# Mutating a minibinder against HpcH/HpaI aldolase

The target is HpcH/HpaI aldolase from Alphaproteobacteria.

Target sequence: MSGLKARINAGETVIGTFVKTPASHVIEILGLAGLDFAVPDQEHAPLDLGAMDQLALASRAAGLPLVARCWGQSPARISPLLDLGCAGVMVPHVADRDTAEAVVAAVKFGRGSRGLSPSPRAGNYGTLAAPAYTAKSDAETVVMVQIEDRAALDRLDDIASVPDVDVLFVGPADLSQSLGCGFPSAELDAAIIRVIAAARRADVAAGLFVGDESQIAPWRERGVSVFVCGSDQGLLMKGARRIIEAGRA

Starting binder: MTLEELEELKKRLKEELKKAMKEFDEYVKEQGFPWDKENKEVMEEVDKLERKADDFLDRIMEVKEEIEKAR

Modelled complex:
């Protein structure tokens, strides 16, 4: 099976969802449903490392890669997630080259400063030789940087050109708030298209959060290939509401 | 420029941006995704349409800044 990074780099459309509920069953269900990845959300949900450990175990069992959304940009928040076995990270508020470089440095062994420990799950509990483990991790770990600040729109080529940035990922609600424009609006759409164009120039992927699955096709036609659609809690709510709406119609 | 003139300019720029976005959307829908990256003519037209929208977006952001200074 091609890894998530290889699929992204090939321009394949990949679709994930946020995970806000600290329950391993969610990862198994999403894997059976056929999602390409999941995004456990440490920024806006109560997912401590113990919860992340259980989600990472379920990820391995379900074959569903996790791209963890970090609370912050520091190495202390990034490396434990990767040691637990997450396939990548999504880092909020990346607005310049220096920040993107610091993120990559926290993720990578060879070109970075990630502390080496092959003893956790990511190193198969010490059964991988360190050179093989670090080479594999550096080759396969996905780096998604979130573009959600107005200032980033003037620096997109700088951010996208940082080696080992894989995805420029747009959070449209935060971006619209930073721009002082409506959601939806022509201004927001044009800003997202600017991000897509910068990603294309650097030969990296563009990603977008969409609240509704009907938005995937239109944005794919505009050049987005990495989608995060809704959340586990949103899917549950939508399904539960359909039961009541149909049962009481 | 007065605050009233800035607000009117912002309104006109937003209308021009909507037209530029519509032109972009119509072209890309006609081409289908994924676009042929080897088709230089298609990629040049996509780039041109994106830059047009970019220019209006930049001008809107500049006018918004001027409105905030005038308040």
């Amino acid at each position: 099976m091609s890894g998530l990074k290889a699929r992204i780099n090939a321009g394949e459309t990949v679709i994930g969802t946020f995970v806000k509920t600290p329950a391993s069953h969610v990862i198994e269900i999403l894997g059976l449903a056929g999602l390409d990845f999941a995004v456990p959300d440490q920024e806006h949900a109560p997912l401590d490392l113990g919860a992340m450990d259980q989600l990472a175990l379920a990820s391995r069992a379900a074959g569903l890669p996790l791209v963890a959304r970090c609370w912050g940009q520091s190495p202390a928040r990034i490396s434990p997630l990767l040691d637990l076995g997450c396939a990548g990270v999504m880092v909020p508020h990346v607005a310049d080259r220096d920040t993107a470089e610091a993120v990559v440095a926290a993720v990578k062994f060879g070109r970075g400063s990630r502390g080496l420990s092959p003893s956790p799950r990511a190193g198969n509990y010490g059964t991988l030789a360190a050179p093989a483990y670090t080479a594999k991790s550096d080759a396969e770990t996905v780096v998604m940087v979130q573009i959600e600040d107005r200032a980033a729109l003037d620096r997109l080529d700088d951010i996208a050109s940082v080696p080992d940035v894989d995805v420029l990922f747009v959070g449209p609600a935060d971006l619209s708030q930073s721009l002082g424009c409506g959601f939806p609006s022509a201004e927001l759409d044009a800003a997202i298209i600017r991000v897509i164009a910068a990603a294309r120039r650097a030969d990296v992927a563009a990603g977008l959060f969409v609240g509704d699955e009907s938005q995937i096709a239109p944005w794919r036609e505009r050049g987005v290939s990495v989608f995060v659609c809704g959340s586990d809690q949103g899917l549950l709510m939508k399904g539960a509401r359909r039961i009541i709406e149909a049962g009481r119609a | 420029m007065t605050l009233e003139e800035l607000e009117e300019l912002k309104k006109r720029l937003k209308e021009e941006l909507k037209k530029a976005m519509k032109e972009f959307d119509e072209y890309v829908k006609e081409q289908g995704f994924p676009w042929d990256k080897e088709n230089k003519e298609v990629m040049e037209e996509v780039d041109k349409l994106e830059r047009k929208a970019d220019d209006f977006l930049d001008r809107i952001m500049e006018v918004k800044e001027e409105i905030e200074k005038a308040r």

All structures and binding effects here are computed; no binder was made or tested.

## Trial 1: Lys29Arg and Lys37Leu

Binder Lys29, in helix 1, grazes target Glu221, while loop residue Lys37 grazes target Asp203. What happens with arginine and leucine in their places?

Prediction: The variant ranks far below the starting design, which remains the baseline. Neither new residue holds a steady contact, and binder Trp35 and Asp47 lose target Arg200. Removing a positive charge near target Asp203 may contribute.

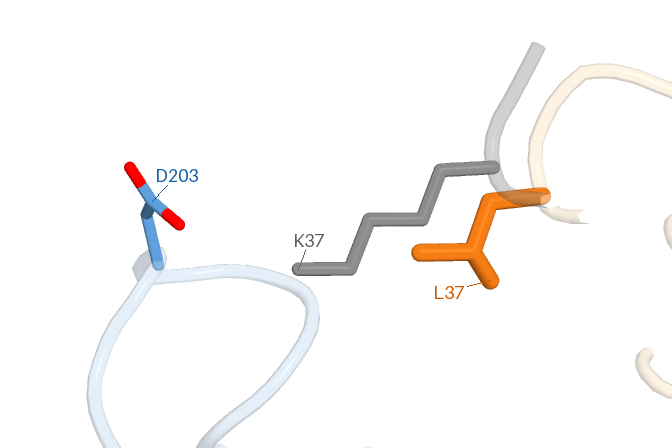
Lys37Leu near target Asp203, with the old side chain gray, the new one orange and target residues blue. Each close-up shows one of several predicted models, with close polar atoms joined by dashes; the discussion ignores those that don't recur across predictions.

## Trial 2: Met21Trp and Glu50Tyr

Binder Met21 (helix 1) packs against target Asp189, Ala190 and Ile193. Binder Glu50 (helix 2) touches target Ile193 and forms a salt bridge with Arg200. How do aromatics fare here?

Prediction: The predicted effect is strongly negative, and no reliable pose emerges. Either ring may be too bulky to fit around target Ile193.

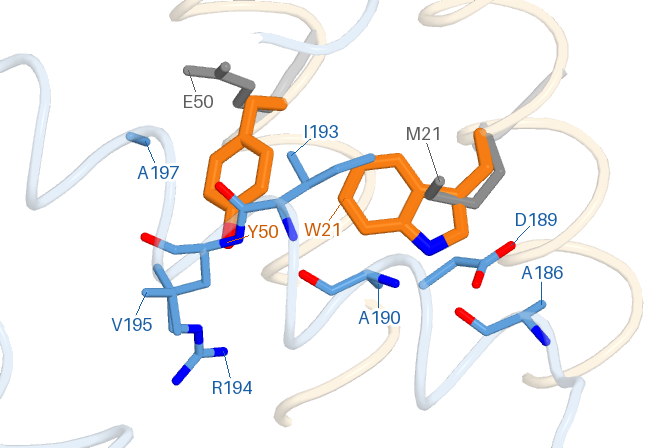
Met21Trp and Glu50Tyr overlaid on the baseline pose, around target Ala190 and Ile193.

## Trial 3: Asp25Gln and Val28Asn

In helix 1, binder Asp25 forms a salt bridge with target Arg222, and Val28 brushes target Glu221. What do neutral amides do?

Prediction: They are expected to reduce affinity sharply. Both amides only skim target Arg222, and binder Phe24 and Trp35 lose it. The salt bridge may have held that arginine in place for packing.

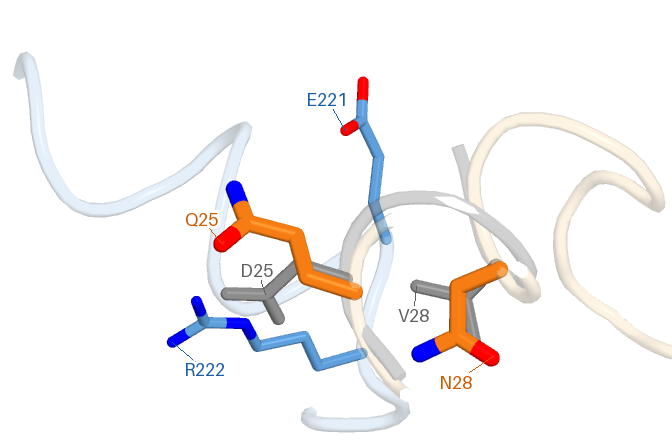
Asp25Gln and Val28Asn beside target Glu221 and Arg222.

## Trial 4: Lys14Arg and Leu57His

Binder Lys14 (helix 1) pairs with target Glu187, and binder Leu57 (helix 2) rests on target Glu187, Ala190 and Ala191. What follows from arginine and histidine?

Prediction: This pair scores far below the baseline, with an uncertain binding mode. Arginine keeps the charge, so the likelier cause is histidine's polar ring against the target's alanines.

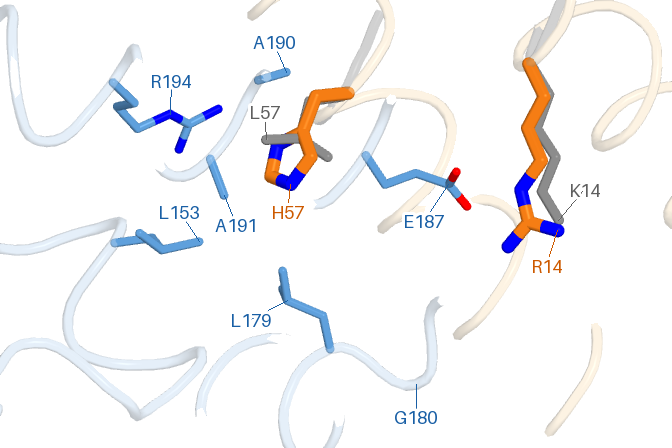
Lys14Arg and Leu57His overlaid on the baseline pose, near target Glu187, Ala190 and Ala191.

## Trial 5: Lys29Arg and Leu57Ile

Binder Lys29 lies at the fringe by target Glu221, while binder Leu57 covers the target's alanines. How do two conservative mutations compare?

Prediction: They underperform badly in silico and give no dependable pose. Isoleucine branches nearer the backbone, which may spoil the fit, although Lys29Arg could also be responsible.

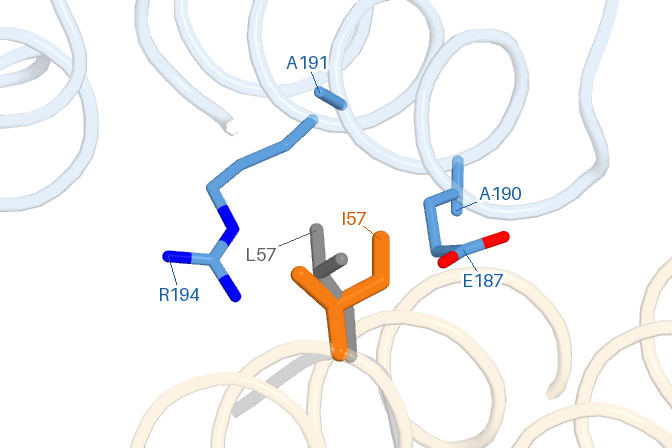
Leu57Ile overlaid on the baseline pose, by target Ala190 and Ala191.

## Trial 6: Lys18Arg and Glu50Asp

Binder Lys18 (helix 1) just reaches target Ala186, and binder Glu50 spans target Ile193 and Arg200. What if both keep their charge but change shape?

Prediction: The variant ranks much lower and cannot be placed with confidence. Aspartate may be too short for glutamate's contacts, and it favors helices less; the arginine's share is unknown.

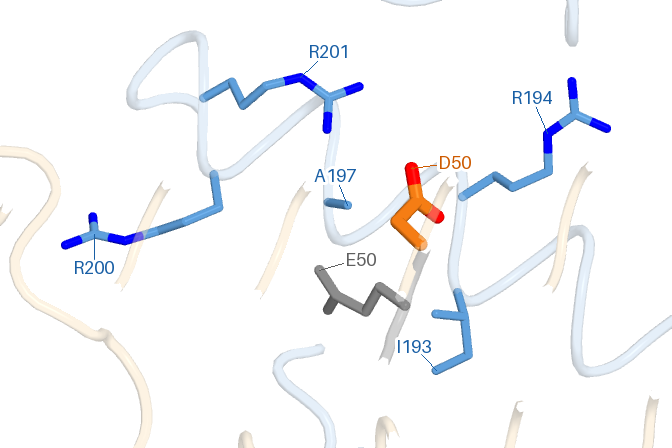
Glu50Asp near target Ile193 and Arg200.

## Trial 7: Met43Ala

Binder Met43, in helix 2, lies against target Arg200. What does trimming it to alanine do?

Prediction: The predicted effect is negative. Alanine makes no lasting contact, binder Asp47 loses its salt bridge to target Arg200, and binder Trp35 leaves target Arg222. Methionine probably supports this end of the interface.

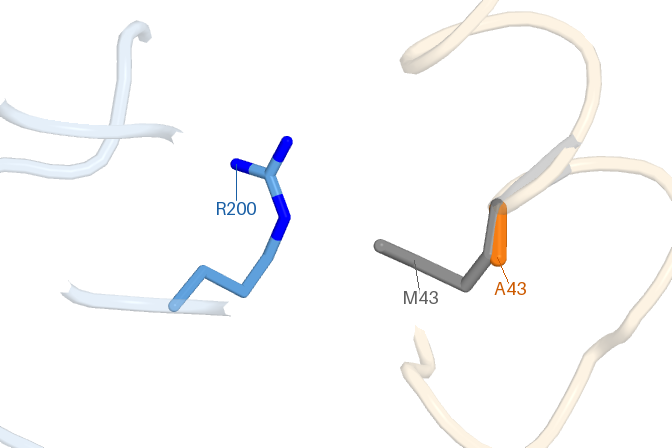
Met43Ala beside target Arg200.

## Trial 8: Leu17Phe and Val46Tyr

Binder Leu17 (helix 1) nestles against target Ala186, Glu187 and Ala190, while binder Val46 (helix 2) hardly reaches target Arg200. What is the effect of larger rings?

Prediction: The variant scores far below the baseline, without a trustworthy pose. Alanines allow a close approach between helices, which phenylalanine might obstruct, but the tyrosine may matter too.

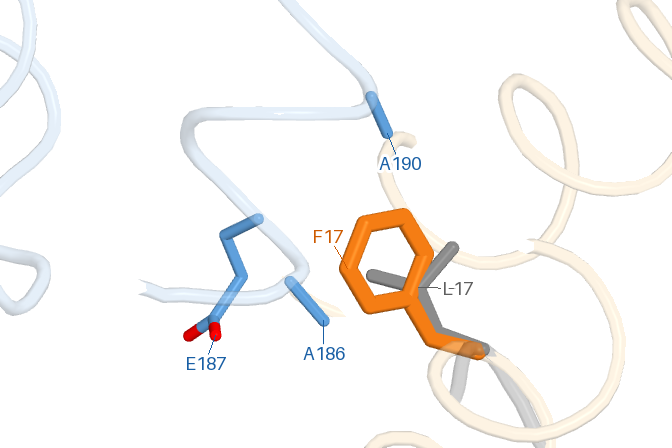
Leu17Phe overlaid on the baseline pose, against target Ala186, Glu187 and Ala190.

## Trial 9: Met21Pro and Lys29Arg

Binder Met21 covers target Asp189, Ala190 and Ile193, and binder Lys29 skims target Glu221. How does the design respond to proline and arginine?

Prediction: The mutations are expected to reduce affinity greatly. Binder Pro21 only brushes target Arg222, Arg29 finds no stable partner, and binder Phe24 loses target Ile193. Proline probably both removes packing and distorts helix 1.

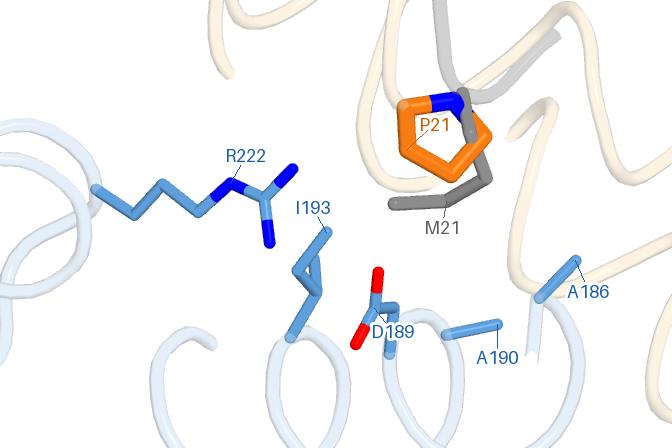
Met21Pro near target Asp189, Ala190, Ile193 and Arg222.

## Trial 10: Asp54Tyr

Binder Asp54, in helix 2, engages target Arg194 through packing, a salt bridge and a backbone hydrogen bond. What does tyrosine do here?

Prediction: It ranks higher and becomes the baseline. Tyrosine keeps only the packing, and binder Lys64 loses its salt bridge to target Glu187, so the contacts do not explain the gain. Relief of repulsion from binder Glu50 and Asp58 is one possibility.

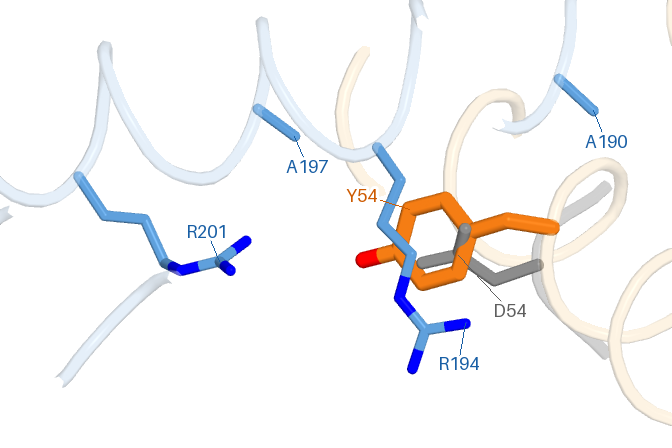
Asp54Tyr beside target Arg194.

## Trial 11: Phe24Tyr and Tyr54Ser

Binder Phe24 (helix 1) starts out against target Ile193 and Arg222, and binder Tyr54 leans on target Arg194. What if one gains a hydroxyl and the other shrinks to serine?

Prediction: The pair outperforms the baseline in silico, and both mutations carry forward. Binder Tyr24 packs against target Ile193, while binder Ser54 hydrogen-bonds to target Arg194. Binder Glu50 trades its salt bridge for packing against target Arg194 and Ala197. Serine may allow a closer fit, but neither mutation can be credited alone.

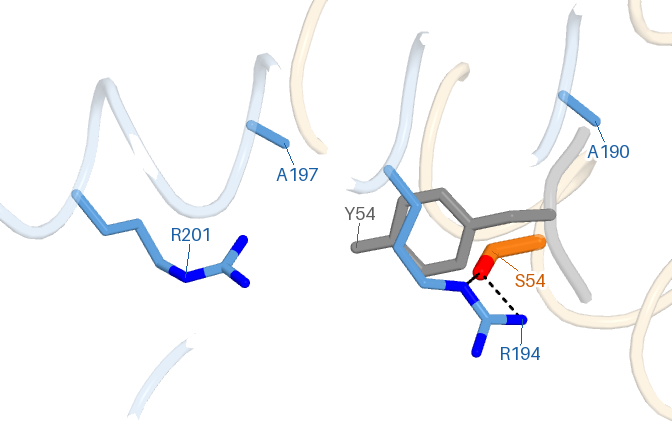
Tyr54Ser near target Arg194 and Ala197.

## Trial 12: Phe33Leu

In the binder's loop, Phe33 lies on target Arg220 and Glu221. How does leucine compare?

Prediction: It ranks about level, so phenylalanine stays. Leucine merely grazes target Glu221. A new hydrogen bond from binder Tyr24 to target Arg222's backbone and a salt bridge from binder Lys37 to target Asp203 may compensate.

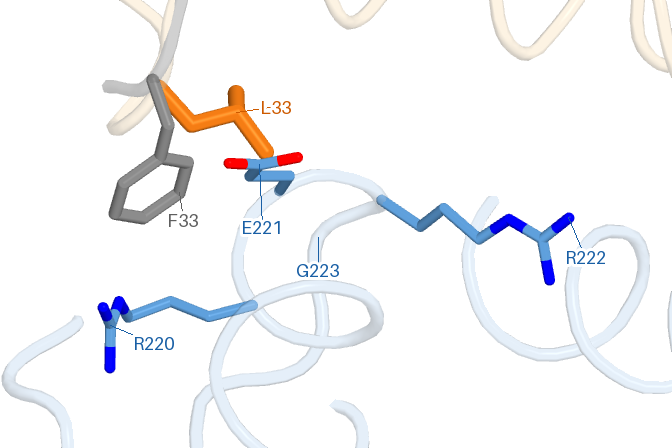
Phe33Leu near target Arg220 and Glu221.

## Trial 13: Leu57Gln and Met61Asn

Along helix 2, binder Leu57 covers target Glu187, Ala190 and Ala191, and binder Met61 meets target Arg150. What happens when both become amides?

Prediction: The predicted effect is strongly negative. Binder Gln57 hydrogen-bonds to target Arg194 and Glu187's backbone, but binder Ser54 loses its backbone bond to Arg194, and Asn61 scarcely reaches target Arg150 or Leu179. The new bonds probably cannot repay burying a polar group against alanines.

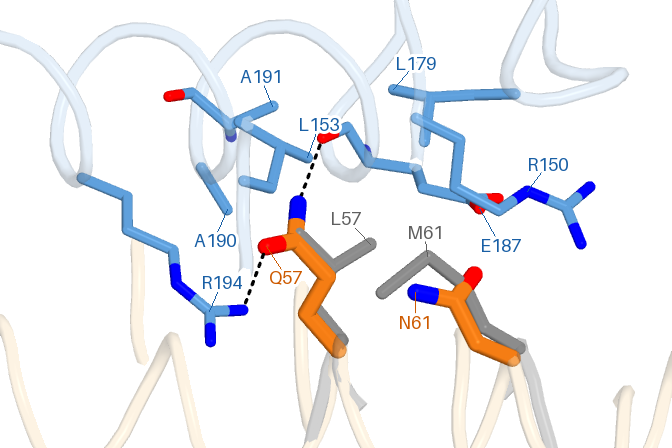
Leu57Gln and Met61Asn near target Arg150, Leu179, Glu187 and Arg194.

## Trial 14: Asp47Gln

Binder Asp47, in helix 2, forms a salt bridge with target Arg200. What does neutral glutamine change?

Prediction: The variant scores about the same, and aspartate is retained. Glutamine has no steady target contact, suggesting that this salt bridge adds little, perhaps because water competes for both charges.

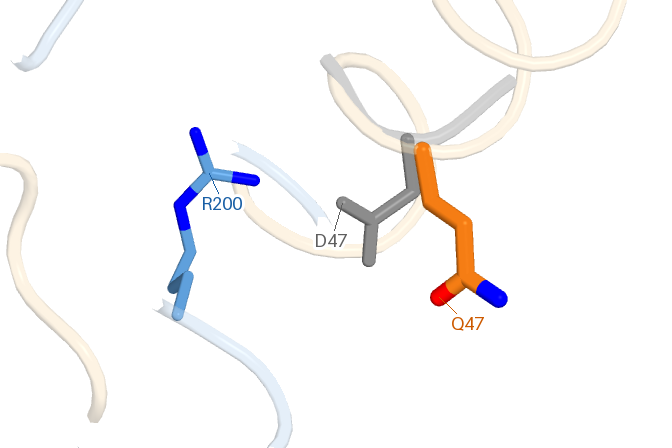
Asp47Gln beside target Arg200.

## Trial 15: Phe33Arg and Asp58Lys

Binder Phe33 touches target Arg220 and Glu221. Binder Asp58 (helix 2) pairs with target Arg194 but sits near the like-charged target Asp154. What do positive charges do here?

Prediction: They are expected to reduce affinity. Binder Arg33 lands near target Arg220, and binder Lys58 gives up the salt bridge without finding a partner. Either repulsion or the lost pairing could be responsible.

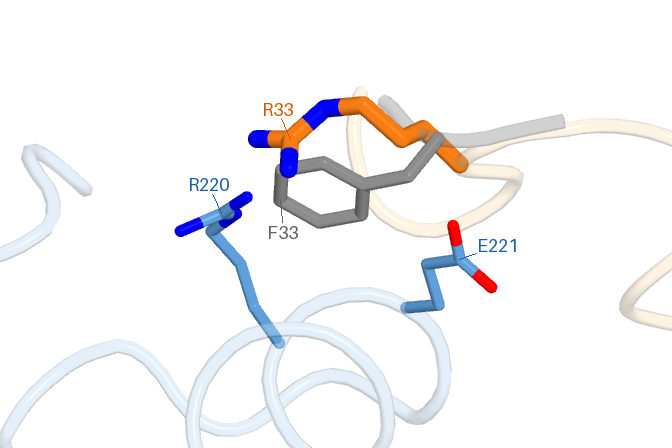
Phe33Arg near target Arg220 and Glu221.

## Trial 16: Val46Leu and Met61Gln

Binder Val46 only brushes target Arg200, while binder Met61 packs against target Arg150. How do leucine and glutamine fare?

Prediction: Together they are expected to enhance affinity, and they form the new baseline. Binder Leu46 packs against target Arg200, as does Trp35. Binder Gln61 touches target Arg150 and Leu179, hydrogen-bonding to the arginine and the leucine's backbone. Reach may matter at both sites, since valine and the earlier asparagine made only faint contact.

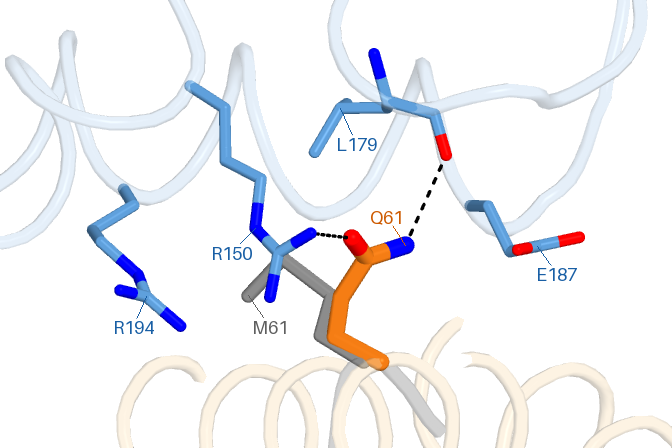
Met61Gln near target Arg150 and Leu179.

## Trial 17: Leu46Lys and Glu50Phe

Binder Leu46 rests on target Arg200, and binder Glu50 on target Ile193, Arg194 and Ala197. What follows from lysine and phenylalanine?

Prediction: The variant ranks far lower, with no convincing pose. Lysine would bring like charge toward target Arg200, and phenylalanine would remove an acid from an arginine-rich patch; either could hurt.

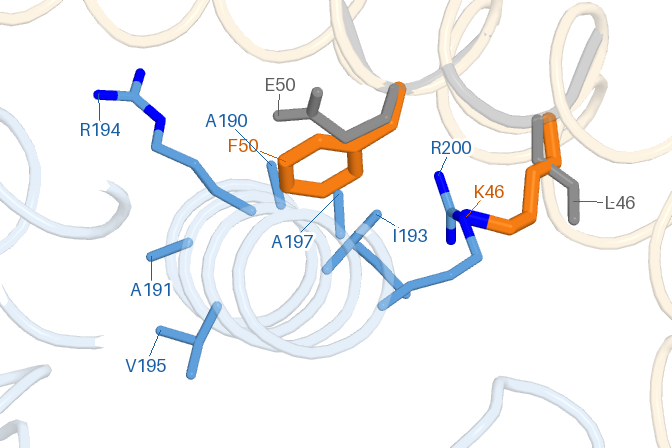
Leu46Lys and Glu50Phe overlaid on the baseline pose, near target Ile193, Arg194, Ala197 and Arg200.

## Trial 18: Lys29Ala and Leu57Gln

Binder Lys29 now packs against target Glu221, and binder Leu57 still covers target Glu187, Ala190 and Ala191. How do alanine and glutamine compare?

Prediction: They underperform by a wide margin in silico. Binder Ala29 loses steady contact. Binder Gln57 again hydrogen-bonds to target Glu187 and Arg194, but both it and binder Leu17 lose target Ala190. This suggests that the alanine patch prefers leucine, though Lys29Ala may contribute.

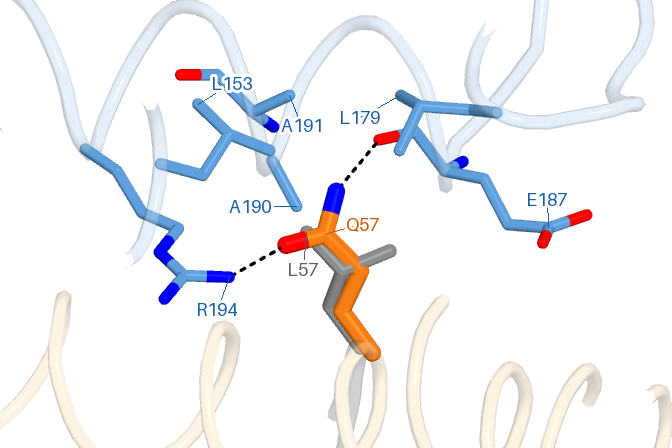
Leu57Gln near target Glu187, Ala190, Ala191 and Arg194.

## What this target wants from a binder

The best design, from trial 16, carries Phe24Tyr, Val46Leu, Asp54Ser and Met61Gln. It ranks far above the start, with a confidently predicted interface.

Final binder: MTLEELEELKKRLKEELKKAMKEYDEYVKEQGFPWDKENKEVMEELDKLERKASDFLDRIQEVKEEIEKAR

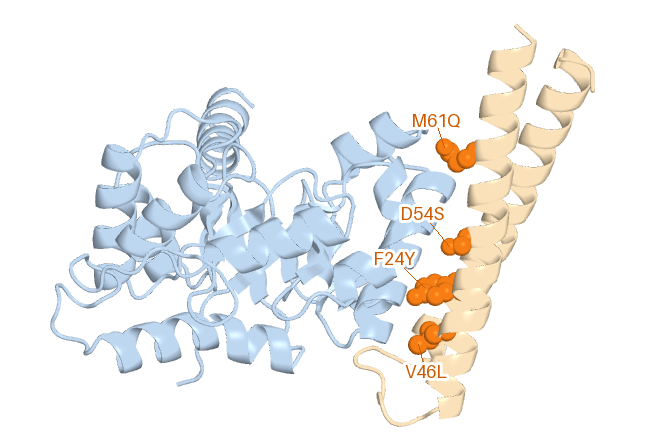
The final complex, with the target pale blue, the binder pale orange and the mutated side chains as orange spheres.

The predictions favor a snug nonpolar center: binder Leu17, Met21, Tyr24 and Leu57 over target Ala186, Ala190, Ala191 and Ile193. They also favor long nonpolar side chains at binder positions 43 and 46, joining Trp35 against target Arg200.

Around this center, the preferred design has acids at binder positions 25 and 58 for target Arg222 and Arg194, and keeps Glu50. Neutral serine at binder position 54 hydrogen-bonds to target Arg194, while glutamine at 61 reaches target Arg150 and Leu179. Binder Lys14 and Lys64 pair with target Glu187. Binder position 33 tolerates leucine, and 47 tolerates glutamine.

The predictions argue against trimming binder Met43, putting proline in helix 1, placing bulky rings at positions 17, 21 or 50, replacing Leu57, or adding positive charge near the target's arginines. Most of these warnings rest on paired mutations, so the role of each individual residue remains an inference.